How can one small protein hold a surface that is greasy in one place, charged in another, and lined with backbone polar groups in a third? That is the problem posed by this patch of a bacterial DUF2442 domain-containing protein, where a strand edge, a helix and some loops meet. A greasy patch wants nonpolar cover, a charge wants its opposite, and a backbone group wants a hydrogen bond. The binder is a nanobody, which reaches the patch with three variable loops. Every structure here is modelled, and every statement about binding is a computer's forecast, not a laboratory result.

Target sequence: MIPKVEQVYPCDDYKIYLYFNDGKVKLYDASHLIEKGVFQKLKDKDFYKERCTVLNNTLAWDLSGNYDPTDCLDLDPLELYKNSIEVADPLEKARLM

Starting nanobody, numbered sequentially along the chain: DVQLVESGGGLVQAGGSLRLSCAASGFRFIIYYMYWGRQAPGKGREWVSGINPFGDDTAYASSVKGRFTISRDNAKNTLYLQMNNLKPEDTALYYCVKARPGQNLRGWPSGGFQYWGQGTQVTVSS

The two are predicted to dock like this:
Amino acid sequence: MIPKVEQVYPCDDYKIYLYFNDGKVKLYDASHLIEKGVFQKLKDKDFYKERCTVLNNTLAWDLSGNYDPTDCLDLDPLELYKNSIEVADPLEKARLM
Amino acid sequence: DVQLVESGGGLVQAGGSLRLSCAASGFRFIIYYMYWGRQAPGKGREWVSGINPFGDDTAYASSVKGRFTISRDNAKNTLYLQMNNLKPEDTALYYCVKARPGQNLRGWPSGGFQYWGQGTQVTVSS
């Protein structure tokens, strides 16, 4: 089964919370991507934060301006699932406060 | 089914205050950005305010900044808009919006609404 990302929450330090369809929350570190090819666009923090979304059932950044799933920077959801660290849901802490 | 039900509108004199509520159901409210929009008679839809899932980052249209406050209660799945110092130009149908994943707070949710409510009428008399 290929995992599907439901929600993404990018933080200022290039860490991104990923909410998967199996209910798990994982933390992905995207800081290594900013040195690599087309992902160098993520050095622009406005692009990194403002275009971050879910396209193709995975973490993506929109290039098109209208969230066209064929015109984005997206990541393999299976690699995200394997390479991200399972964490407690940060929104549970906010809810308890 | 996703449902967004607004309440709290009414008739108020200029300078007055109202507090709008939006009861949300049918989705995981706590993981989504939420927004308020409005539509005045004879005009298009206008973005008013947005709030992130934590409730700690907010944004406002310039026409309402300093007068309106967006908030959310994630335990009650409810979005709020406190409107102070109301003006006749604030007269509109106000509605809450659930947007697509990963939205930002710089205007309307990119790519449009995913869902929006029927709205609650606010009328500000002079």

In the starting model, the binder's first loop places Arg28 in a salt bridge with target Glu6, Ile30 against target Arg95, and Ile31 against target Glu6, Gln7, Tyr19 and Leu91, with the Ile31 backbone hydrogen-bonded to Gln7. In the second loop, Pro53 touches target Leu91, and Phe54 covers target Pro90, Leu91 and Ala94. In the third, Arg100 lies on target Tyr67, Pro101 touches target Gln7 and Val54 while its backbone bonds to Thr53, and the Gly102 backbone bonds to Gln7. This design is the first running best.

Does the double replacement Ile31Phe/Phe54Ser, in the first and second loops, make this nanobody a weaker binder of the target?

Yes, a weaker binder is predicted, so the running best stays. Ile31 and Phe54 both sit on target Leu91, and the model finds no reliable placement for their successors. A likely reason is that Ser54 is too small and polar to cover the greasy surface that Phe54 covers.

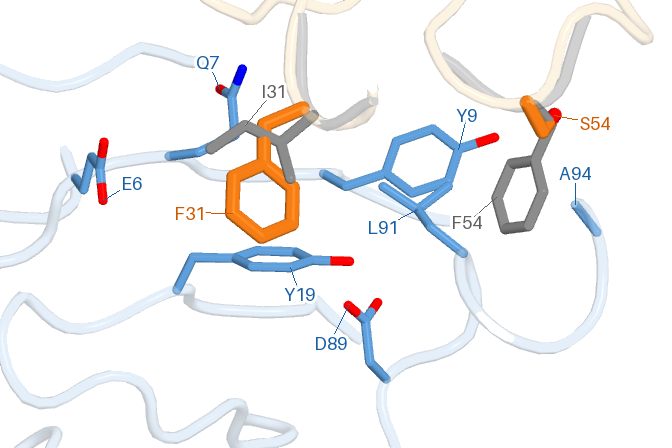
Ile31Phe/Phe54Ser laid onto the earlier design's pose, with old side chains gray, new ones orange and target residues blue, among them Gln7, Tyr19, Leu91 and Ala94. In every panel, a dashed line is a polar contact in that particular model; the text counts only contacts that most of the models share.

What happens to binding of the target when the binder carries Ile31Val/Phe54Lys/Pro101Ala, one replacement in each loop?

Binding probably deteriorates, and the running best is kept. The original three side chains touch target Gln7, Tyr19, Val54, Leu91 and Ala94, among others; the new ones have no dependable modelled position. Lys54 plausibly hurts by bringing a charge to the nonpolar spot at Leu91 and Ala94, though the trial cannot separate the three.

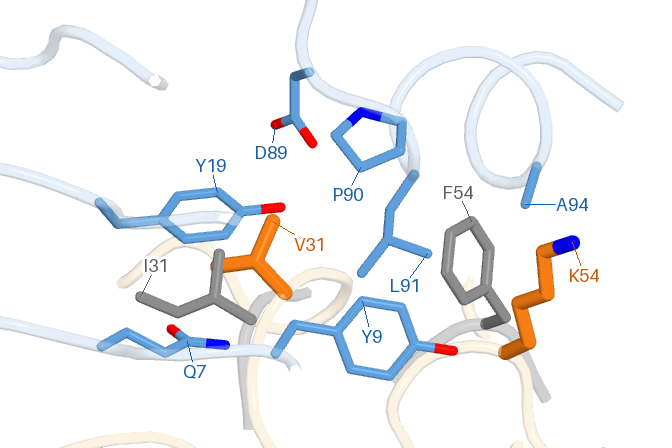
Ile31Val/Phe54Lys beside target Gln7, Tyr19, Pro90, Leu91 and Ala94.

Is Arg28Gln/Gly102Ser/Gly111Ala, with one replacement in the first loop and two in the third, an upgrade over the running best for binding?

No, it's a predicted downgrade and is not carried forward. Arg28 has the salt bridge to target Glu6, the Gly102 backbone bonds to target Gln7, and Gly111 only grazes target Tyr67. The variant's interface is not modelled with confidence. Gln28 has no charge to offer Glu6, which may account for part of the loss.

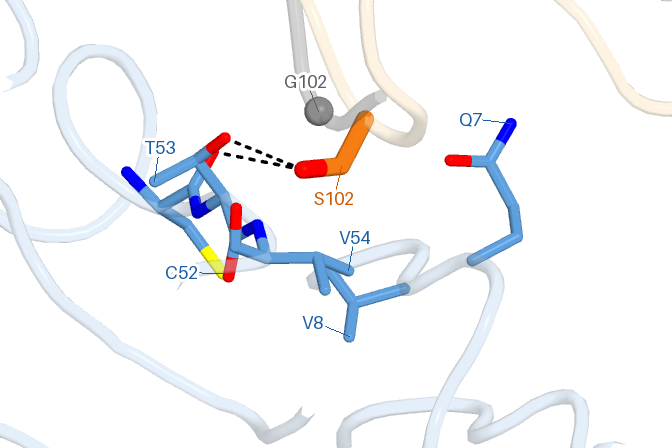
Gly102Ser beside target Gln7, Val8, Cys52, Thr53 and Val54.

Working through this panel, does Ile31Leu/Phe54Leu/Pro101Asp, again one replacement per loop, make the binder stick better to the target?

No, it is expected to make binding worse, and the running best holds its place. Both leucines are still greasy, so lost greasiness is not an obvious fault at 31 or 54. Asp101 is the sharper chemical change: it puts a negative charge where Pro101 rests against target Val54, a probable cost. The new contacts themselves cannot be read reliably.

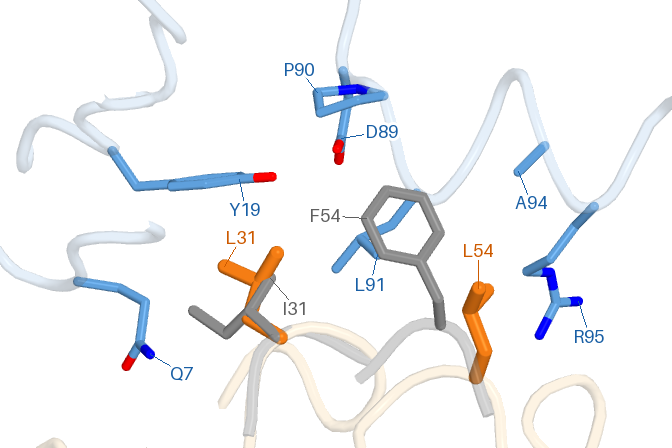
Ile31Leu/Phe54Leu beside target Gln7, Tyr19, Pro90, Leu91 and Ala94.

Tyr32Leu/Arg100Gln/Pro101Val, one replacement in the first loop and two in the third: good idea or bad idea for binding?

Bad idea; binding is predicted to drop, and the design is set aside. Tyr32 makes only slight contact with target Glu6 and Gln7, whereas Arg100 lies on target Tyr67 and Pro101 meets Gln7, Thr53 and Val54. Gln100 is shorter and uncharged, so it may cover Tyr67 less well. No trustworthy pose is available to check this.

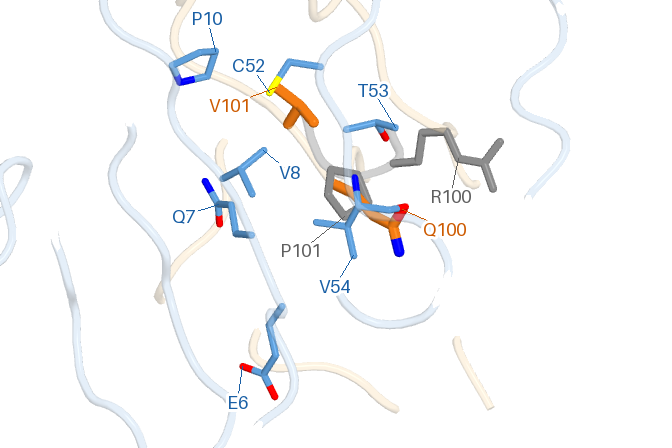
Arg100Gln/Pro101Val beside target Gln7, Val8, Pro10, Thr53 and Val54.

Would Tyr32Trp/Pro101Asn, in the first and third loops, make this binder a weaker binder of the target?

Yes, weaker by prediction, so the running best is unchanged. Trp32 enlarges a ring that only brushes target Glu6 and Gln7, while Asn101 takes the place of Pro101 beside Gln7, Thr53 and Val54. Swapping a nonpolar side chain for a polar amide near Val54 is a plausible cost, but the model gives no firm view of either new residue.

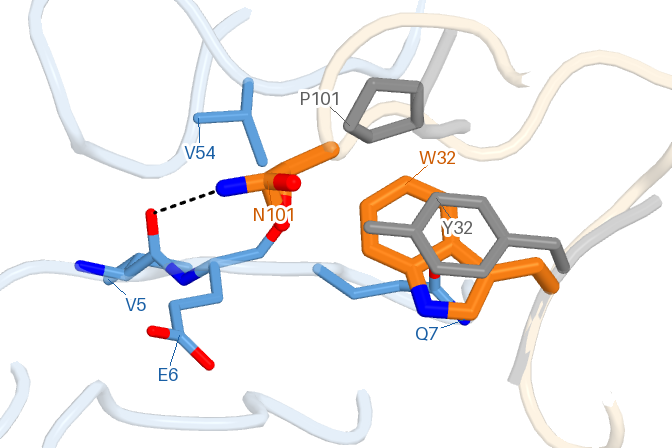
Tyr32Trp/Pro101Asn beside target Val5, Glu6, Gln7 and Val54.

What happens to binding when the binder carries Ile31Met/Asn52Thr/Pro101Gly, spread over all three loops?

Binding probably deteriorates, and nothing is carried forward. Ile31 and Pro101 both have substantial contacts, the former with target Tyr19 and Leu91 and the latter with Val54, while Asn52 only skims target Tyr9. With the variant's pose uncertain, the contacts do not show which replacement does the harm.

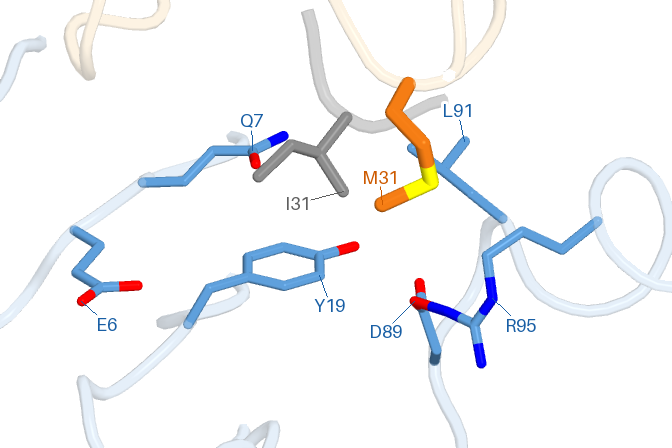
Ile31Met beside target Glu6, Gln7, Tyr19, Leu91 and Arg95.

Is Tyr33Ile/Pro101Gln, in the first and third loops, an upgrade over the running best?

No, it's a downgrade in the predictions, so the running best remains. Tyr33 has only a light touch on target Tyr9; Pro101 has the fuller contacts, with Gln7, Thr53 and Val54. Gln101 is polar where Pro101 is nonpolar, which may suit Val54 poorly. The model cannot place either newcomer securely.

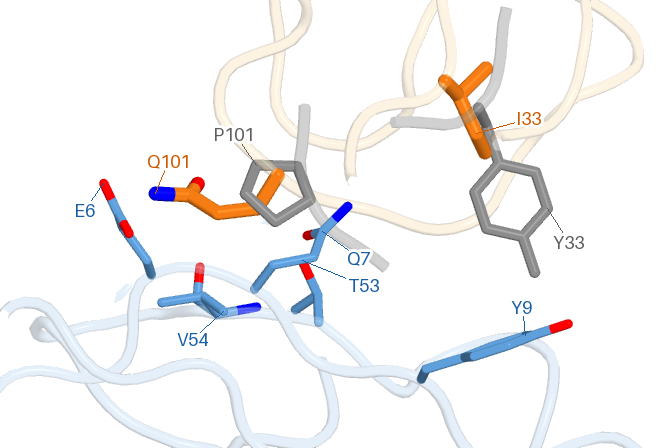
Tyr33Ile/Pro101Gln beside target Glu6, Gln7, Tyr9, Thr53 and Val54.

Does Pro53Phe/Phe54Asn/Pro101Arg, with two replacements in the second loop and one in the third, improve the binder's hold on the target?

No, binding is predicted to get worse, and the design is dropped. Pro53 and Phe54 together cover target Leu91, with Phe54 reaching Pro90 and Ala94 too. Asn54 is polar and lacks a ring, so it is likely a poor cover for that patch. Phe53 and Arg101 may matter as well, but their contacts are not resolved.

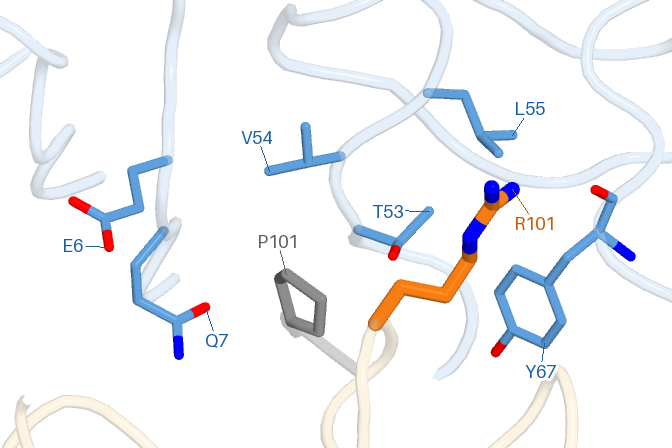
Pro101Arg laid onto the earlier design's pose, beside target Glu6, Gln7, Thr53, Val54 and Tyr67.

Tyr32Phe/Trp108Ile, in the first and third loops: good idea or bad idea?

Good idea: affinity is predicted to rise, and this design becomes the running best. Tyr32 only skims target Glu6 and Gln7, while Phe32 settles firmly against Gln7. Losing the polar hydroxyl may help the ring sit there. Residue 108 has no steady target contact before or after, so any contribution from Ile108 goes unexplained, and the pair is not separated.

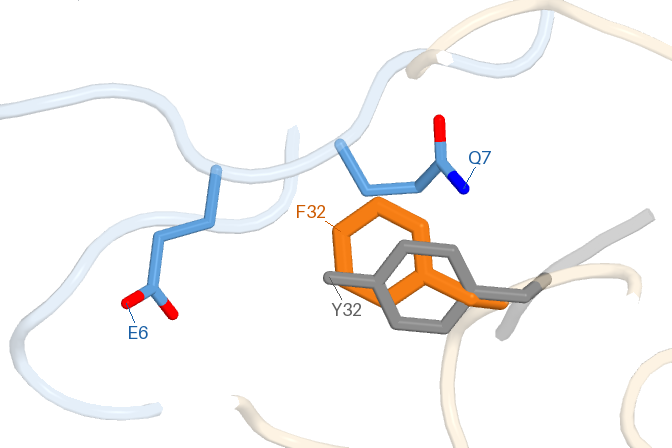
Tyr32Phe beside target Glu6 and Gln7.

Does Pro101Gly/Gly111Asp, both in the third loop, make the new running best a weaker binder?

Yes, a weaker binder is predicted, and the running best stands. Gly101 gives up the side-chain contacts with target Gln7 and Val54, keeps the backbone bond to Thr53 and adds a backbone-to-backbone bond with Val54. Asp111 gains contact with target Asn66. These gains evidently do not suffice; the charge on Asp111 may be a cost, but the contacts do not prove it.

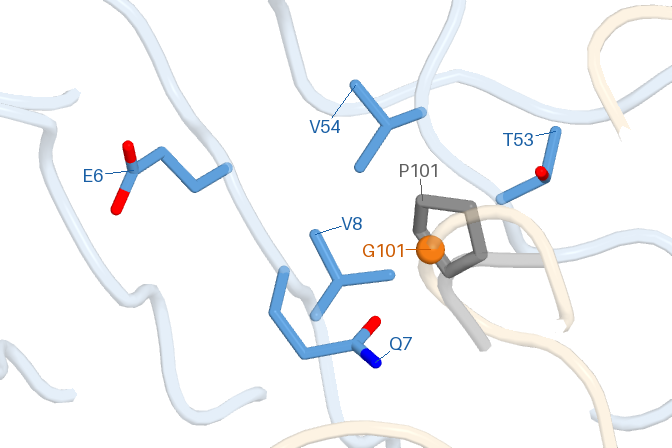
Pro101Gly beside target Glu6, Gln7, Val8, Thr53 and Val54.

What happens to binding when the binder carries Phe54Tyr/Asp56Ser/Arg100Ala, two replacements in the second loop and one in the third?

Binding probably deteriorates, and by a large margin, so the running best is kept. Phe54 covers target Leu91 and Ala94, Asp56 grazes Ala94, and Arg100 lies on target Tyr67. Ala100 is too short to replace that long side chain, a likely part of the loss. Tyr54 cannot be judged from this mixture, whose pose is unreliable.

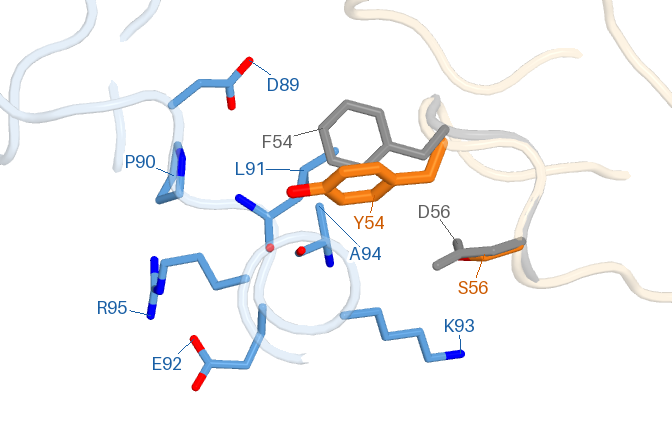
Phe54Tyr/Asp56Ser laid onto the earlier design's pose, beside target Asp89, Pro90, Leu91, Glu92 and Ala94.

Is Pro101Ile/Ser110Thr, both in the third loop, an upgrade over the running best?

No, it's a large downgrade by prediction, and it goes no further. Pro101 contacts target Gln7, Thr53 and Val54; Ser110 only brushes target Tyr67. Ile101 is nonpolar, as proline is, so polarity cannot explain the fall. Without a dependable pose, the contacts leave the cause open.

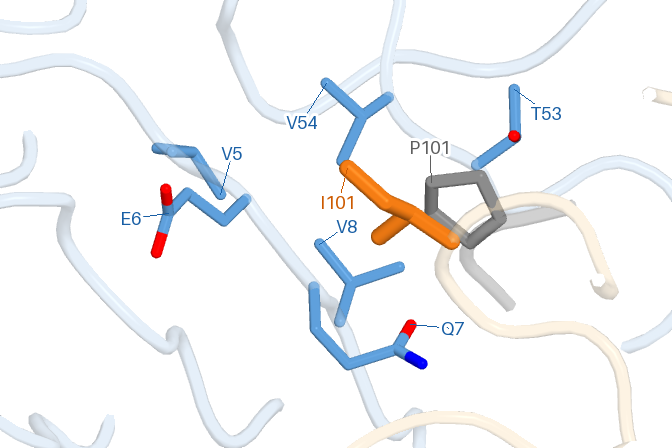
Pro101Ile laid onto the earlier design's pose, beside target Gln7, Val8, Thr53 and Val54.

Does Pro101Asn/Gly102Met, a neighboring pair in the third loop, make the binder stick better?

No, binding is predicted to become much worse, and the running best survives. Here the backbones of Pro101 and Gly102 bond to target Thr53 and Gln7 respectively. Met102 adds a bulky side chain where glycine has none, which may crowd this close approach. The modelled pose is too uncertain to confirm it.

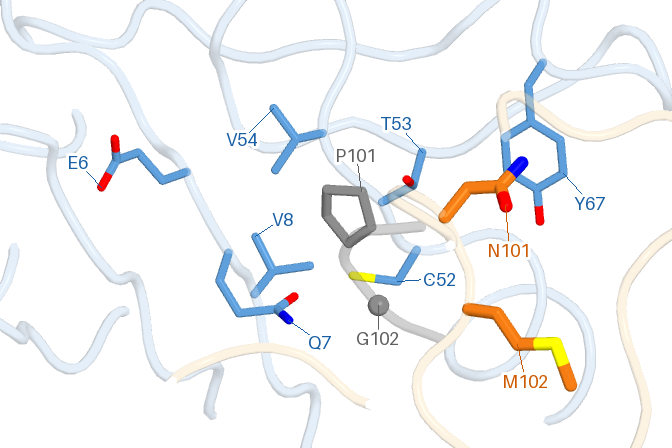
Pro101Asn/Gly102Met laid onto the earlier design's pose, beside target Gln7, Val8, Thr53, Val54 and Tyr67.

Ile30Arg/Pro101Gly/Gly111Ser, one replacement in the first loop and two in the third: good or bad for binding?

Good, with a large predicted gain, and this becomes the running best. Ile30 has no steady contact in the preceding design; Arg30 forms a salt bridge with target Asp89 and Glu92. That charge pairing is the most plausible source of the gain, though three replacements share it. Gly101 keeps the backbone bond to Thr53 without proline's side-chain contacts, and Ser111 touches target Asn66. Elsewhere, Phe32 gains Glu6, Pro53 gains Tyr9 and Gln103 gains Pro10.

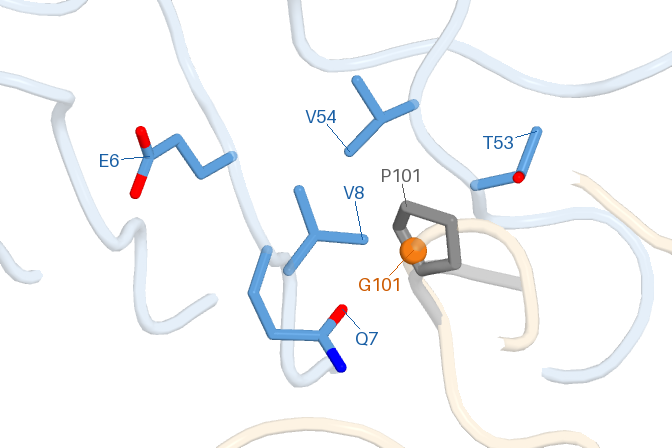
Pro101Gly beside target Glu6, Gln7, Val8, Thr53 and Val54.

Does Arg30Gln/Gly101Thr/Asn104Gly, in the first and third loops, weaken the running best?

Yes, much weaker binding is predicted, so the design is rejected. Arg30 has its salt bridge with target Asp89 and Glu92, the Gly101 backbone bonds to Thr53, and Asn104 hydrogen-bonds to target Tyr67. Gln30 is neutral and cannot answer the two acids, a likely contributor. The replaced residues have no reliable pose, and their effects stay entangled.

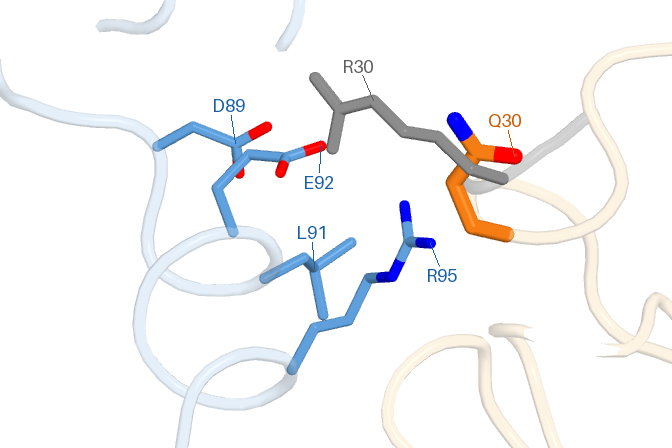
Arg30Gln beside target Asp89, Leu91, Glu92 and Arg95.

What happens to binding when the binder carries Tyr33Val/Phe54Tyr, in the first and second loops?

Binding probably improves, and this design becomes the running best. Val33 trades contact with target Tyr9 for a faint touch on Gln7, and Tyr54 keeps Ala94 but loses Leu91. The Gln103 side chain gains a hydrogen bond to the backbone of target Val8, which may help. Yet contacts from Phe32 to Glu6, Pro53 to Tyr9 and Gln103 to Pro10 disappear, so the contacts only partly explain the gain.

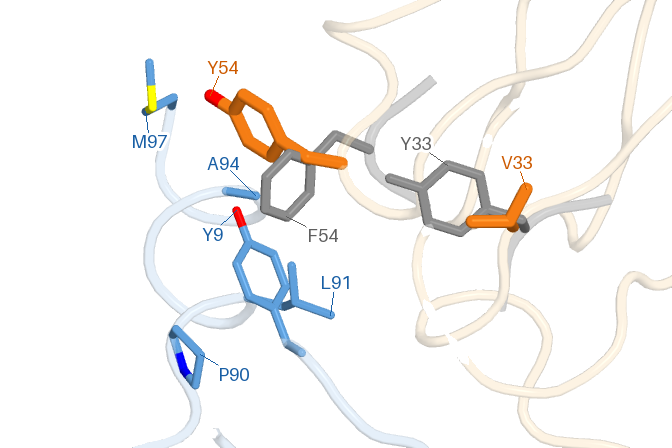
Tyr33Val/Phe54Tyr beside target Tyr9, Pro90, Leu91, Ala94 and Met97.

The last running best is therefore the overall best, predicted to bind far better than the starting nanobody. It carries Ile30Arg, Tyr32Phe, Tyr33Val, Phe54Tyr, Pro101Gly, Trp108Ile and Gly111Ser.

Final design: DVQLVESGGGLVQAGGSLRLSCAASGFRFRIFVMYWGRQAPGKGREWVSGINPYGDDTAYASSVKGRFTISRDNAKNTLYLQMNNLKPEDTALYYCVKARGGQNLRGIPSSGFQYWGQGTQVTVSS

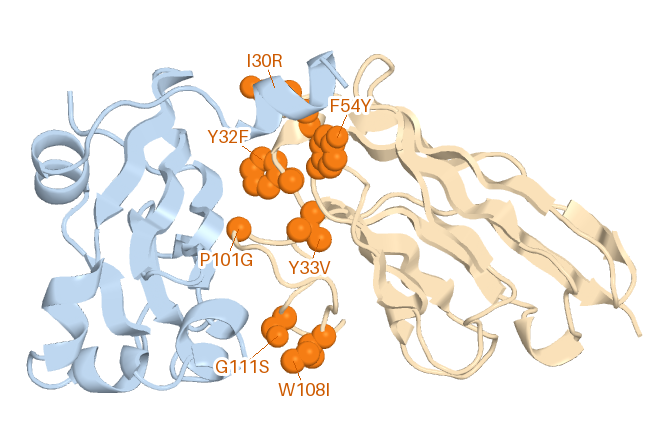
The whole final complex, target pale blue and binder pale orange, with side chains that differ from the start as orange spheres.

So what does this target want from a binder? The predictions favor positive charge in the first loop: Arg28 facing target Glu6, and Arg30 facing Asp89 and Glu92. Neutral glutamine appears only in losing combinations at both positions. They favor keeping Ile31 against Gln7, Tyr19 and Leu91, since designs with Phe, Val, Leu or Met there all fall behind, though never tested alone. Phe32 suits Gln7.

In the second loop, Pro53 on Leu91 and an aromatic residue at 54 near Ala94 look best; Ser, Lys, Asn and Leu at 54 all sit in losing designs, and Tyr54 loses in one combination but wins in another. In the third loop, Arg100 belongs on Tyr67, Gly102 is best left small, and Gln103 can reach the backbone of Val8. Position 101 is delicate: Gly101 succeeds only alongside Arg30 and Ser111, and every other substitute for proline loses in the company it keeps. At 111, Ser appears in a winner and Asp in a loser, both touching Asn66. Above all, avoid removing the charges that face the acids, or placing small polar or charged side chains on the greasy patch around Leu91 and Ala94.